How do you hold on to a patch of protein where aromatic and aliphatic side chains lie among glycines, beside a positively charged arginine? The greasy groups offer surface to bury, the arginine offers a charge to pair, and the backbone offers hydrogen bonds, but a binder has to reach them all from one pose. That was the problem posed by a peptidase inhibitor family I36 protein from Streptomyces, and the binder was a nanobody.

Here is the target: MRRAVHIKAAATALAGAAAFCLLKPAPAVASTAYGCDWPKVCFYLTGDDWSRRAPTAGYEDITRHFQELGPRSKGADWVFNSRNDDRALIRYTFGGRTGEVCLGPNKSLSLGAHTTVTHIKIEDSRAC

And here is the starting nanobody: QVQLVESGGGLVQAGGSLRLSCAASGRTDGILFMGWFRQAPGKEREFVAVVELSTGDTDYAHSVKGRFTISRDNAKNTVYLQMNSLKPEDTAVYYCAVLVPTRYSEPRTYWGQGTQVTVSS

In silico complex, binder last:
Amino acid sequence: MRRAVHIKAAATALAGAAAFCLLKPAPAVASTAYGCDWPKVCFYLTGDDWSRRAPTAGYEDITRHFQELGPRSKGADWVFNSRNDDRALIRYTFGGRTGEVCLGPNKSLSLGAHTTVTHIKIEDSRAC
Amino acid sequence: QVQLVESGGGLVQAGGSLRLSCAASGRTDGILFMGWFRQAPGKEREFVAVVELSTGDTDYAHSVKGRFTISRDNAKNTVYLQMNSLKPEDTAVYYCAVLVPTRYSEPRTYWGQGTQVTVSS
């Protein structure tokens, strides 16, 4: 039965699980939110990739210059910054004109179908 | 929260001209780009022309360069598309679009309702 609601062993197991949780603090991890491992800025080519938490590319180097996005990231529908202390500048095109948006730590970005992300620069600063 | 009102579409013979207008209203502060896209039946919406409001710089799809001119009226938050030497392949619904960055969110594109342009042979 999918709702096995009152088993005596379940009550004992719940007490044991609670004691185990109290004795072990959760690790402090820069998490795997949206399938993106710290310290990456992750790109998702499609909304399906985003929904499946399956980034198609990731970048983690702090650089002086913008990096051109490769074929698994250029034109991505979603971008997520898993870093905690570093911002990502994202260049995009809109009808051939170039814009720039700052993607702060632990923020996501979606620009829409007629805006194409083209470049990234990760910087050692958290503030946009 | 930008509303776009397009006008100026219609039926025209090949070789003719039309001028489209798009007036932006609402929260128009900080519009970064204003432009035109078009969609023919059974096709994807495609870029036509754009102007960057801070610089006045323009760009055009290759298929319309030399025939179409985008311009703006800074005081009215209005852009125009002058379409000369029209061809039957220019037949489409023409959409005005604006891209607006905000302090609290990613840049957002707003679309007009579209205006039909039909070019007869």
């Amino acid at each position: 039965m999918r709702r096995a609601v009152h088993i005596k062993a379940a009550a004992t197991a719940l007490a044991g699980a609670a004691a185990f949780c109290l004795l072990k603090p959760a690790p402090a991890v820069a998490s795997t939110a949206y399938g993106c491992d710290w310290p990456k800025v992750c790109f998702y080519l499609t909304g399906d990739d985003w929904s499946r938490r399956a980034p198609t590319a990731g970048y983690e180097d702090i650089t002086r210059h913008f990096q051109e996005l490769g074929p698994r990231s250029k034109g991505a529908d979603w971008v997520f910054n898993s870093r905690n202390d570093d911002r990502a500048l994202i260049r995009y095109t809109f009808g051939g004109r170039t814009g720039e948006v700052c993607l702060g730590p632990n923020k996501s970005l979606s620009l829409g179908a007629h805006t194409t992300v083209t470049h990234i620069k990760i910087e050692d600063s958290r503030a946009c | 929260q930008v509303q776009l009102v397009e006008s100026g579409g219609g039926l025209v013979q090949a070789g003719g001209s039309l001028r489209l207008s798009c007036a932006a209203s609402g929260r128009t502060d900080g519009i970064l780009f204003m432009g035109w896209f078009r969609q023919a039946p059974g096709k994807e919406r495609e870029f036509v022309a754009v102007v960057e409001l801070s610089t006045g710089d323009t760009d055009y799809a290759h298929s319309v360069k030399g025939r179409f001119t985008i311009s703006r009226d800074n005081a009215k938050n209005t852009v125009y598309l002058q379409m000369n030497s029209l061809k039957p392949e220019d037949t489409a619904v023409y959409y005005c679009a604006v891209l607006v960055p905000t302090r609290y969110s990613e840049p957002r594109t707003y679309w007009g309702q579209g205006t039909q342009v039909t070019v007869s042979s």

I number each chain sequentially, without an antibody numbering scheme. Every structure and outcome I describe was computed, and none was confirmed by experiment.

At the start, the nanobody's CDR1 and CDR2 met target F94 and R97, its CDR3 lay over target Y92, F94, V101, L109 and L111, and its framework reached target F94, G95 and H114. A script chose the mutations, making each mutant from the best design so far.

The first mutant was L32->A, in CDR1, where the leucine had only grazed target Y92. Scored against the target, it showed a predicted loss in affinity. The alanine version could not be placed on the target with confidence. So faint a contact hardly explains that, and perhaps the leucine helped shape its own loop.

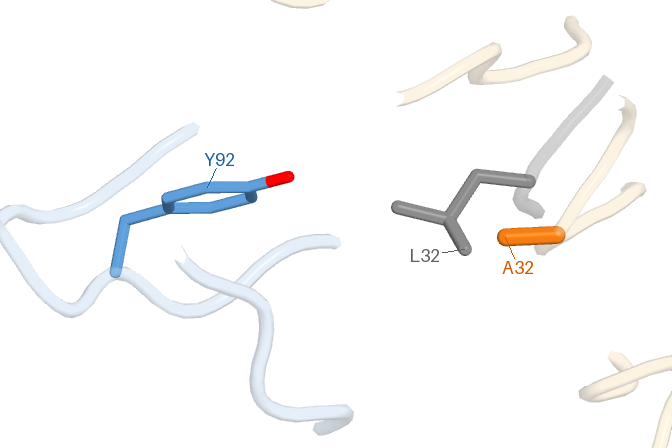
L32->A near target Y92, with the old side chain gray, the new one orange and target residues blue, as in all the close-ups. Throughout, dashed lines are the polar contacts of just the one model drawn; the text goes by what most predictions agree on, which may be fewer bonds.

Next came D57->L, in CDR2. The aspartate had lain against target R97 and formed a salt bridge with it. For this variant, predicted affinity fell, and no dependable pose emerged. Leucine cannot pair with a charge, and the interface as it then stood may have been unable to spare that attraction.

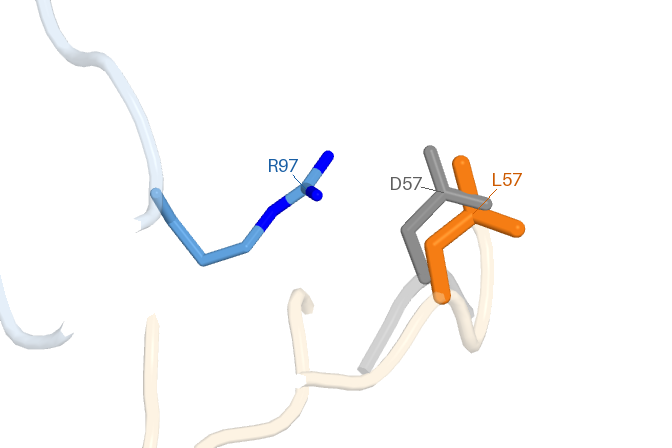
D57->L beside target R97, with the mutant laid onto the earlier design's pose.

F33->H changed a CDR1 ring that rested on target F94 and R97. After this mutation, predicted affinity was lower and the placement uncertain. Histidine is smaller and more polar than phenylalanine, which probably made it a poorer partner for the target's ring and the long stem of its arginine.

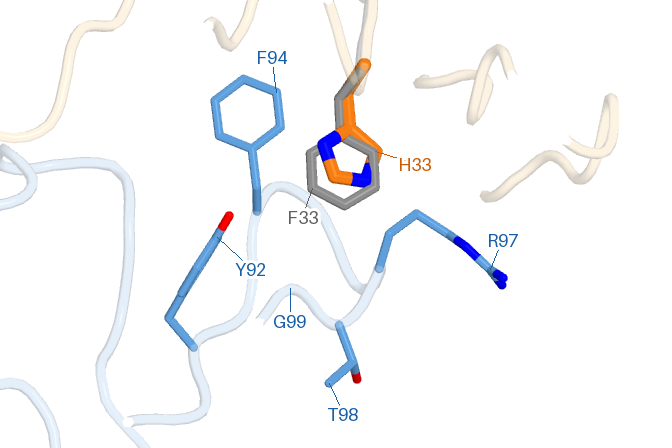
F33->H among target Y92, F94 and R97, with the mutant laid onto the earlier pose.

In CDR3, T109->F replaced a threonine that also touched target F94. The computed result was a loss in affinity, again without a trustworthy pose. One aromatic ring can pack well on another, but I suspect there was too little room here for so large a group.

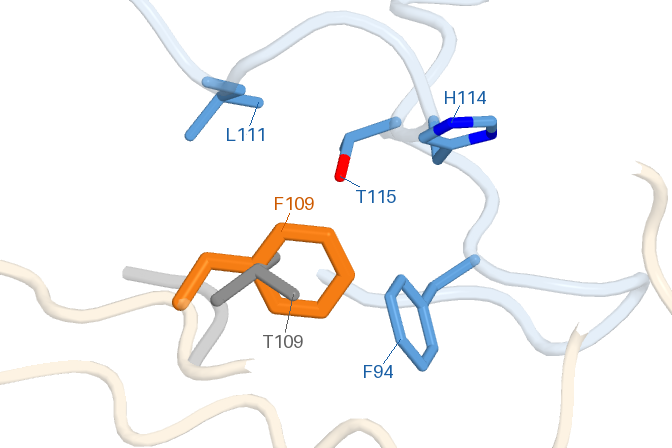
T109->F near target F94, L111 and H114, with the mutant laid onto the earlier pose.

S105->N altered a CDR3 serine that had no consistent contact with the target. Predicted affinity rose sharply, and this became the best design so far. Yet the asparagine merely brushed target V101, so the contacts do not account for the gain. An effect on the loop's conformation is one possibility.

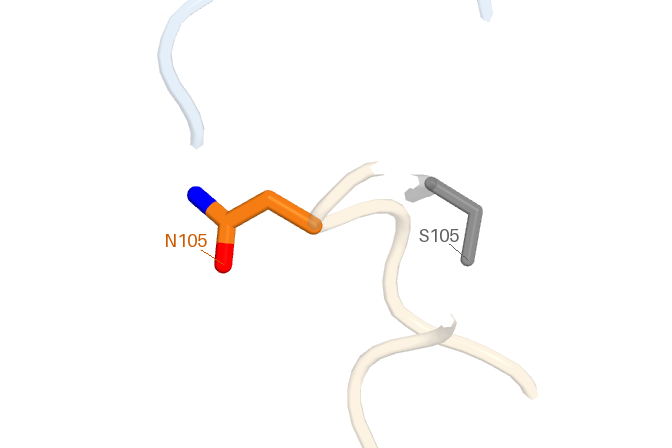
S105->N, with no target residue close enough to be drawn.

With N105 carried forward, E52->D shortened a CDR2 glutamate that formed a salt bridge with target R97. Afterward, the modelled affinity was lower. The aspartate scarcely reached the arginine, and the bridge was gone. The charge was the same, so the likely lesson is that this position needed the reach of glutamate's extra methylene.

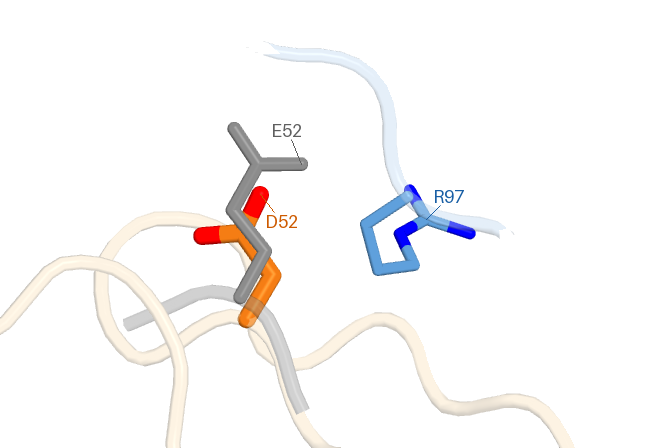
E52->D beside target R97.

Then came L99->P, in CDR3, where the leucine sat against target Y92 and F94. Scored against the target, the mutant showed a large predicted loss in affinity, and its pose was unresolved. Proline offers less greasy surface and restricts the backbone, and the loop, with the residues it then had, apparently could not accommodate that.

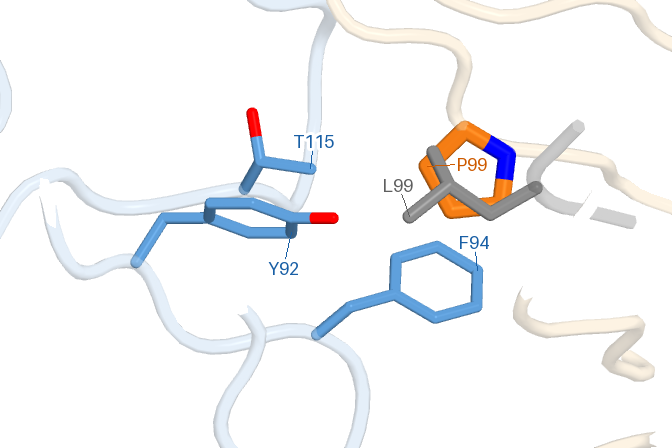
L99->P with target Y92, F94 and T115.

F33->S returned to the CDR1 ring lying on target F94 and R97. For this variant, predicted affinity fell steeply, with no reliable placement. Serine removes the ring altogether, and since it fared worse than histidine had, I infer that a broad nonpolar face mattered here.

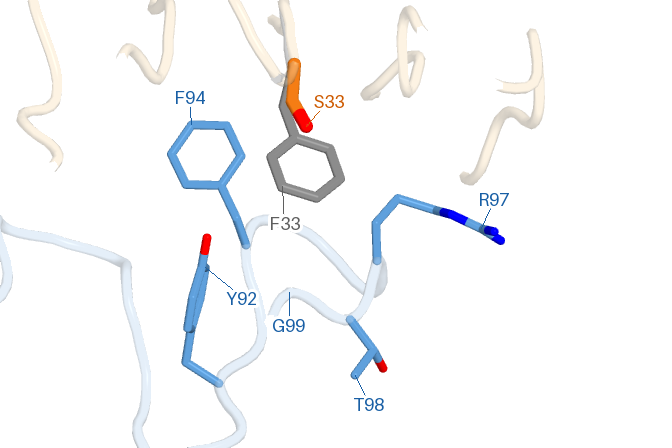
F33->S among target Y92, F94 and R97, with the mutant laid onto the earlier pose.

The next mutant combined L32->F and E106->H. The CDR1 leucine had been skimming target Y92, while the CDR3 glutamate touched target L109 and hydrogen-bonded to the backbone of target S110. After the two mutations, predicted affinity was lower. The phenylalanine still only skimmed Y92, and the histidine kept the glutamate's interactions while also leaning on S110. Those contacts do not explain the loss, and I cannot assign it to either mutation.

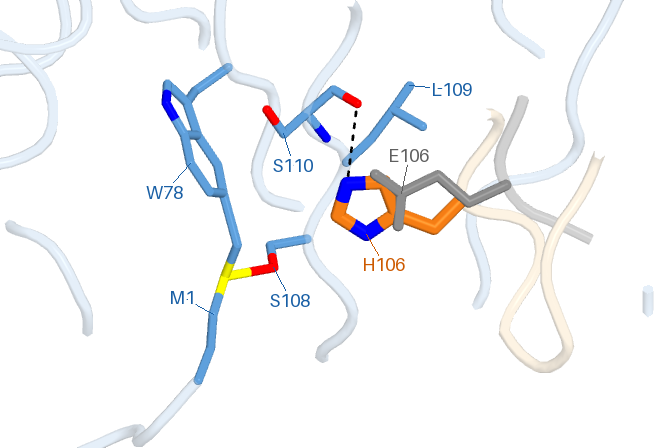
E106->H near target S108, L109 and S110.

Another pair was F33->W with N105->D, changing the ring on target F94 and R97 and the asparagine that brushed target V101. The prediction was a large loss in affinity, and the complex could not be modelled with confidence. Tryptophan may have been too bulky, or the added charge unwelcome, but this mutant could not separate the two.

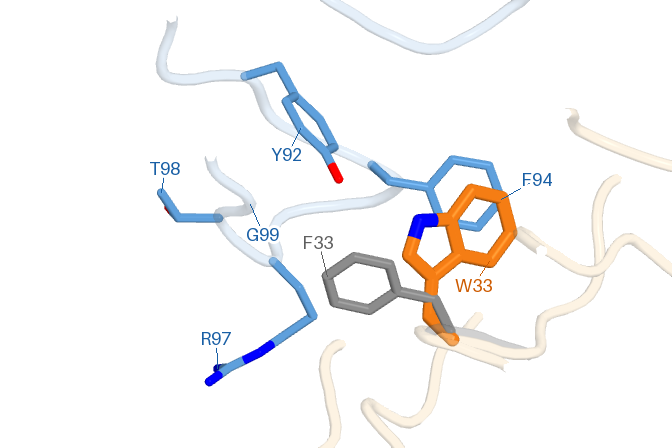
F33->W among target Y92, F94 and R97, with the mutant laid onto the earlier pose.

D57->L was then paired with P107->L. The aspartate had its salt bridge to target R97, and the CDR3 proline nestled against target Y92, V101 and L111. For this variant, predicted affinity rose, and both mutations were carried forward. Binder L57 still lay along R97, without the bridge. Binder L107 kept the proline's neighbors and added backbone-to-backbone hydrogen bonds with target S110 and G112.

Elsewhere, binder N105 paired its backbone with that of target S110, binder T109 bonded to the backbone of target A113, and binder F33 reached target Y92, although binder E106 left target L109. Unlike proline, leucine has a backbone NH to donate, which may have helped CDR3 settle along the target's strand. That is tempting, since D57->L alone had fared poorly in the starting design, but P107->L was never tested by itself.

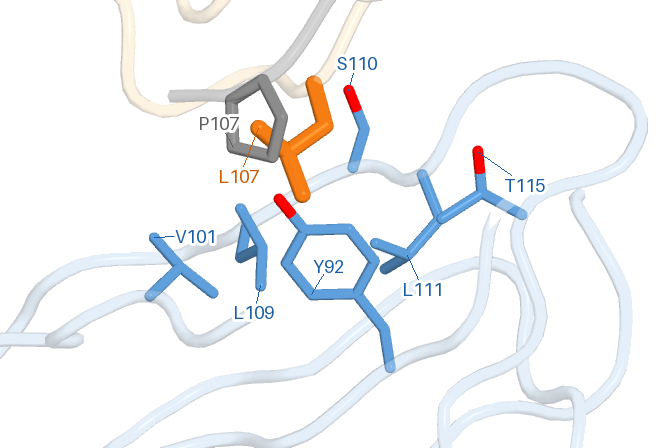
P107->L among target Y92, V101, S110 and L111.

T109->V removed the hydroxyl from a CDR3 threonine that touched target F94 and bonded to the backbone of target A113. After this mutation, predicted affinity was about the same, and the threonine stayed. Valine gave up both interactions and rested on target G112 instead. Recalling the phenylalanine, I would guess that compact size counted for more here than the hydrogen bond.

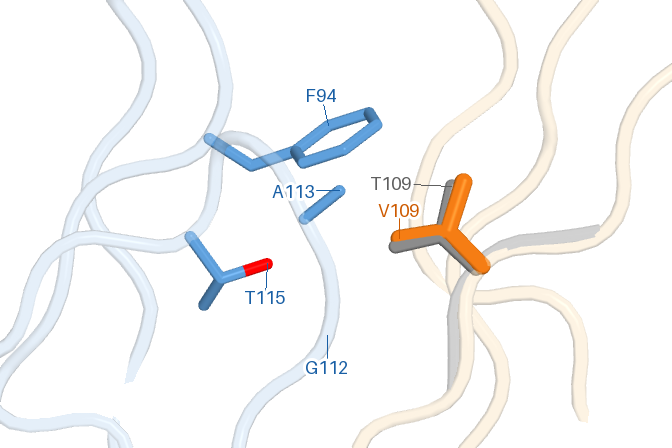
T109->V near target F94, G112 and A113.

L99->P was now made in this newer background, where the leucine still lay on target Y92 and F94. Scored against the target, it showed essentially no change in predicted affinity, and was not adopted. The proline touched target F94 and T115. Binder F33 spread onto target T98 and G99, and binder L107 reached target T115, while binder T109 lost target F94. Perhaps the new backbone bonds held the loop well enough to tolerate a mutation that had been so costly before.

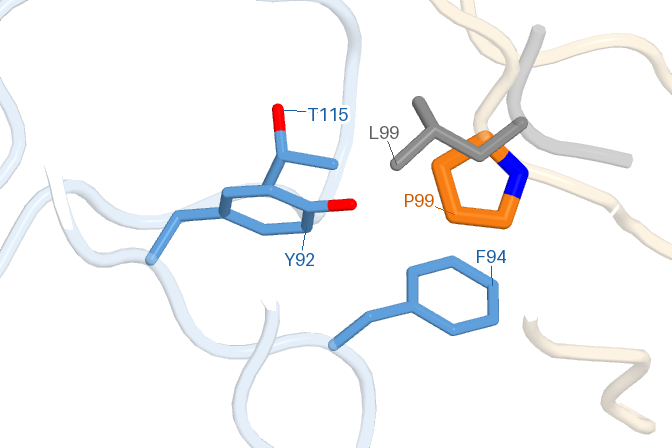
L99->P with target Y92, F94 and T115.

N105->D came next, by itself, at a CDR3 residue whose backbone was bonded to that of target S110. Predicted affinity stayed about level, and the asparagine was retained. Aspartate kept the bond, as one might expect of a main-chain interaction, and binder F47 picked up target G96. This made tryptophan the likelier culprit in the earlier pair, though the background had since changed.

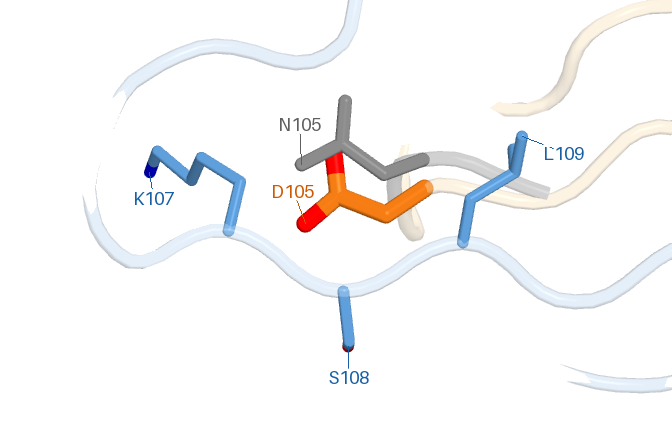
N105->D near target K107, S108 and L109.

L99->M and L107->F changed two CDR3 leucines together. The first lay on target Y92 and F94, and the second on target Y92, V101 and L111, with backbone bonds to target S110 and G112. Afterward, predicted affinity was much lower. Both new side chains kept the old packing partners, and the phenylalanine added target L109, but its bond to G112 disappeared. So did the bonds from binder N105 to target S110 and from binder T109 to target A113. The bulkier pair may have pried the loop away from the target's backbone, though neither mutation can be blamed alone.

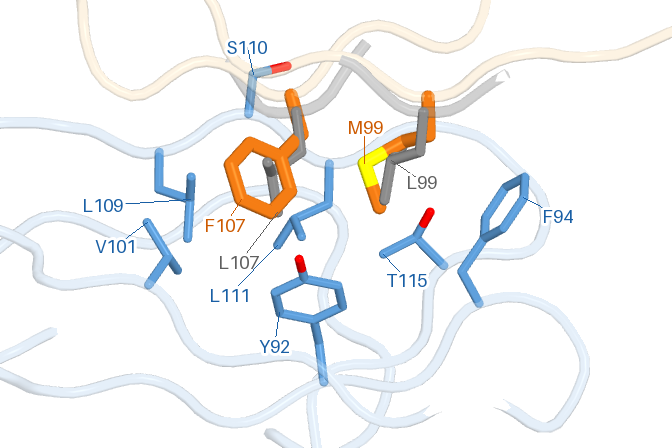
L99->M and L107->F among target Y92, F94, V101, L109 and L111.

P101->L replaced a CDR3 proline that made no lasting contact with the target. The computed result was a gain in affinity, and the mutant became the best design so far. The new leucine settled onto target V101, a natural nonpolar partner. Binder L99 also reached target T115, binder L107 reached target L109, and binder N105 bonded to the backbone of target S108. Extra buried surface and a less constrained loop could both have contributed.

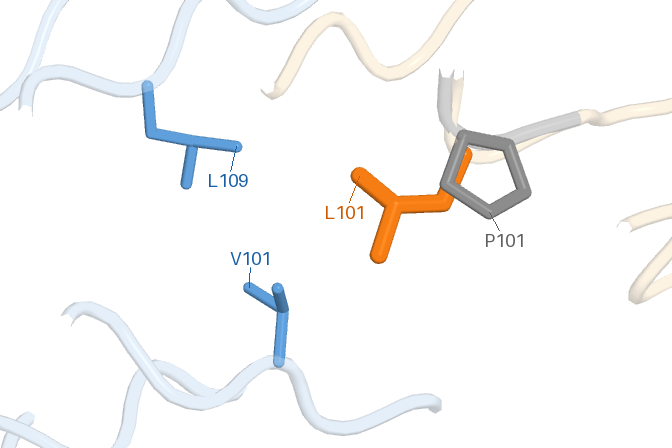
P101->L near target V101 and L109, with the old binder laid onto the new pose.

L99->Y put a tyrosine in place of the CDR3 leucine, which now touched target Y92, F94 and T115. For this variant, predicted affinity fell a long way. Tyrosine kept those neighbors and added target G112, but binder N105 lost its packing on target L109 and its backbone bond with target S110. The large ring probably wedged the loop out of position.

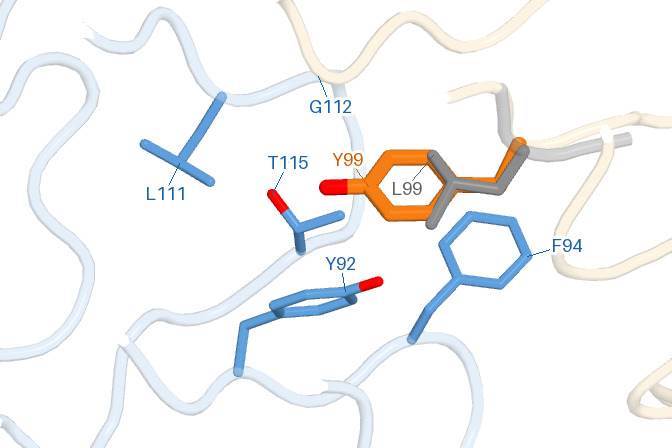
L99->Y among target Y92, F94, G112 and T115.

L99->P was made again, now alongside binder L101, replacing that same leucine on target Y92, F94 and T115. After this mutation, predicted affinity was higher, and the proline was kept. It touched only target F94, while binder F33 gained target T98 and binder L107 gained target T115. Binder N105 and L107 drew away from target L109, and binder D59 from target R97. That exchange does not clearly explain the gain. But only P101->L distinguished this background from the one where the mutation was neutral, so the loop may have accepted a proline at 99 more readily once the one at 101 was gone.

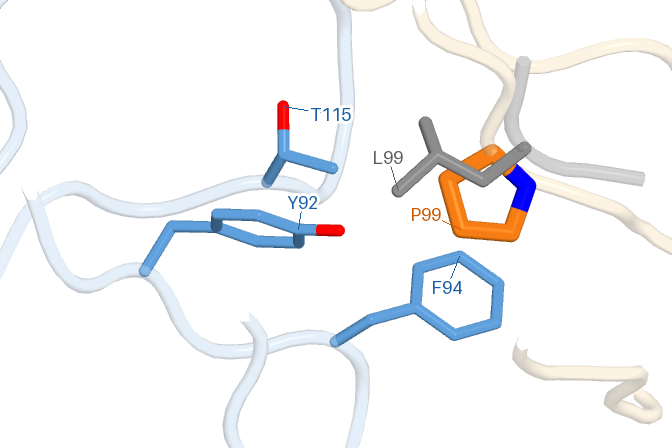
L99->P with target Y92, F94 and T115.

That mutant was the best design overall, with far higher predicted affinity than the start and a confidently modelled interface. It carried D57->L, L99->P, P101->L, S105->N and P107->L.

Here is its sequence: QVQLVESGGGLVQAGGSLRLSCAASGRTDGILFMGWFRQAPGKEREFVAVVELSTGLTDYAHSVKGRFTISRDNAKNTVYLQMNSLKPEDTAVYYCAVPVLTRYNELRTYWGQGTQVTVSS

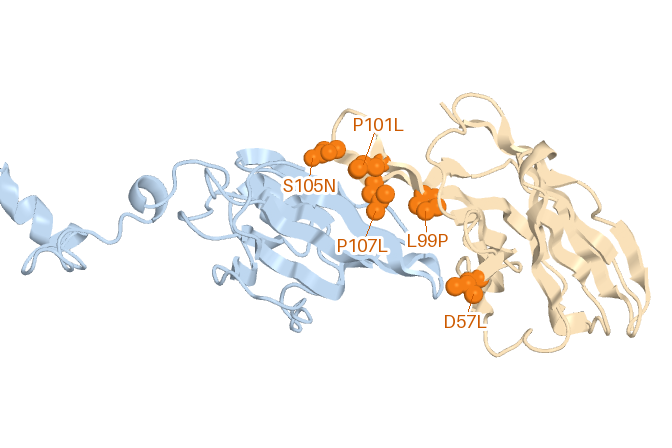
The final complex, with the target pale blue, the binder pale orange and the side chains that differ from the start as orange spheres.

So what does this target want from a binder? The predictions favored a phenylalanine at binder 33, spread over target Y92, F94 and R97, and a glutamate at binder 52, long enough to pair with R97. Leucine at binder 57 was acceptable beside that arginine in the company of L107. Binder F37, F47, V50 and W111 supplied further packing around target F94, G95 and H114, though they were never varied.

In CDR3, the predictions favored a backbone that could pair with target S110 and G112, flanked by moderately sized nonpolar side chains: leucine at binder 101 for target V101, and leucine at binder 107 for target Y92 and L111. They preferred asparagine to serine at binder 105, with aspartate comparable where it was tried alone, and a compact threonine or valine at binder 109. Proline at binder 99 was favored only once those leucines were in place.

They argued against shrinking binder L32, putting a smaller polar residue at binder 33, shortening binder E52, and placing large rings at binder 99 or 109. Above all, they disfavored added bulk that came at the cost of CDR3's hydrogen bonds to the target's backbone.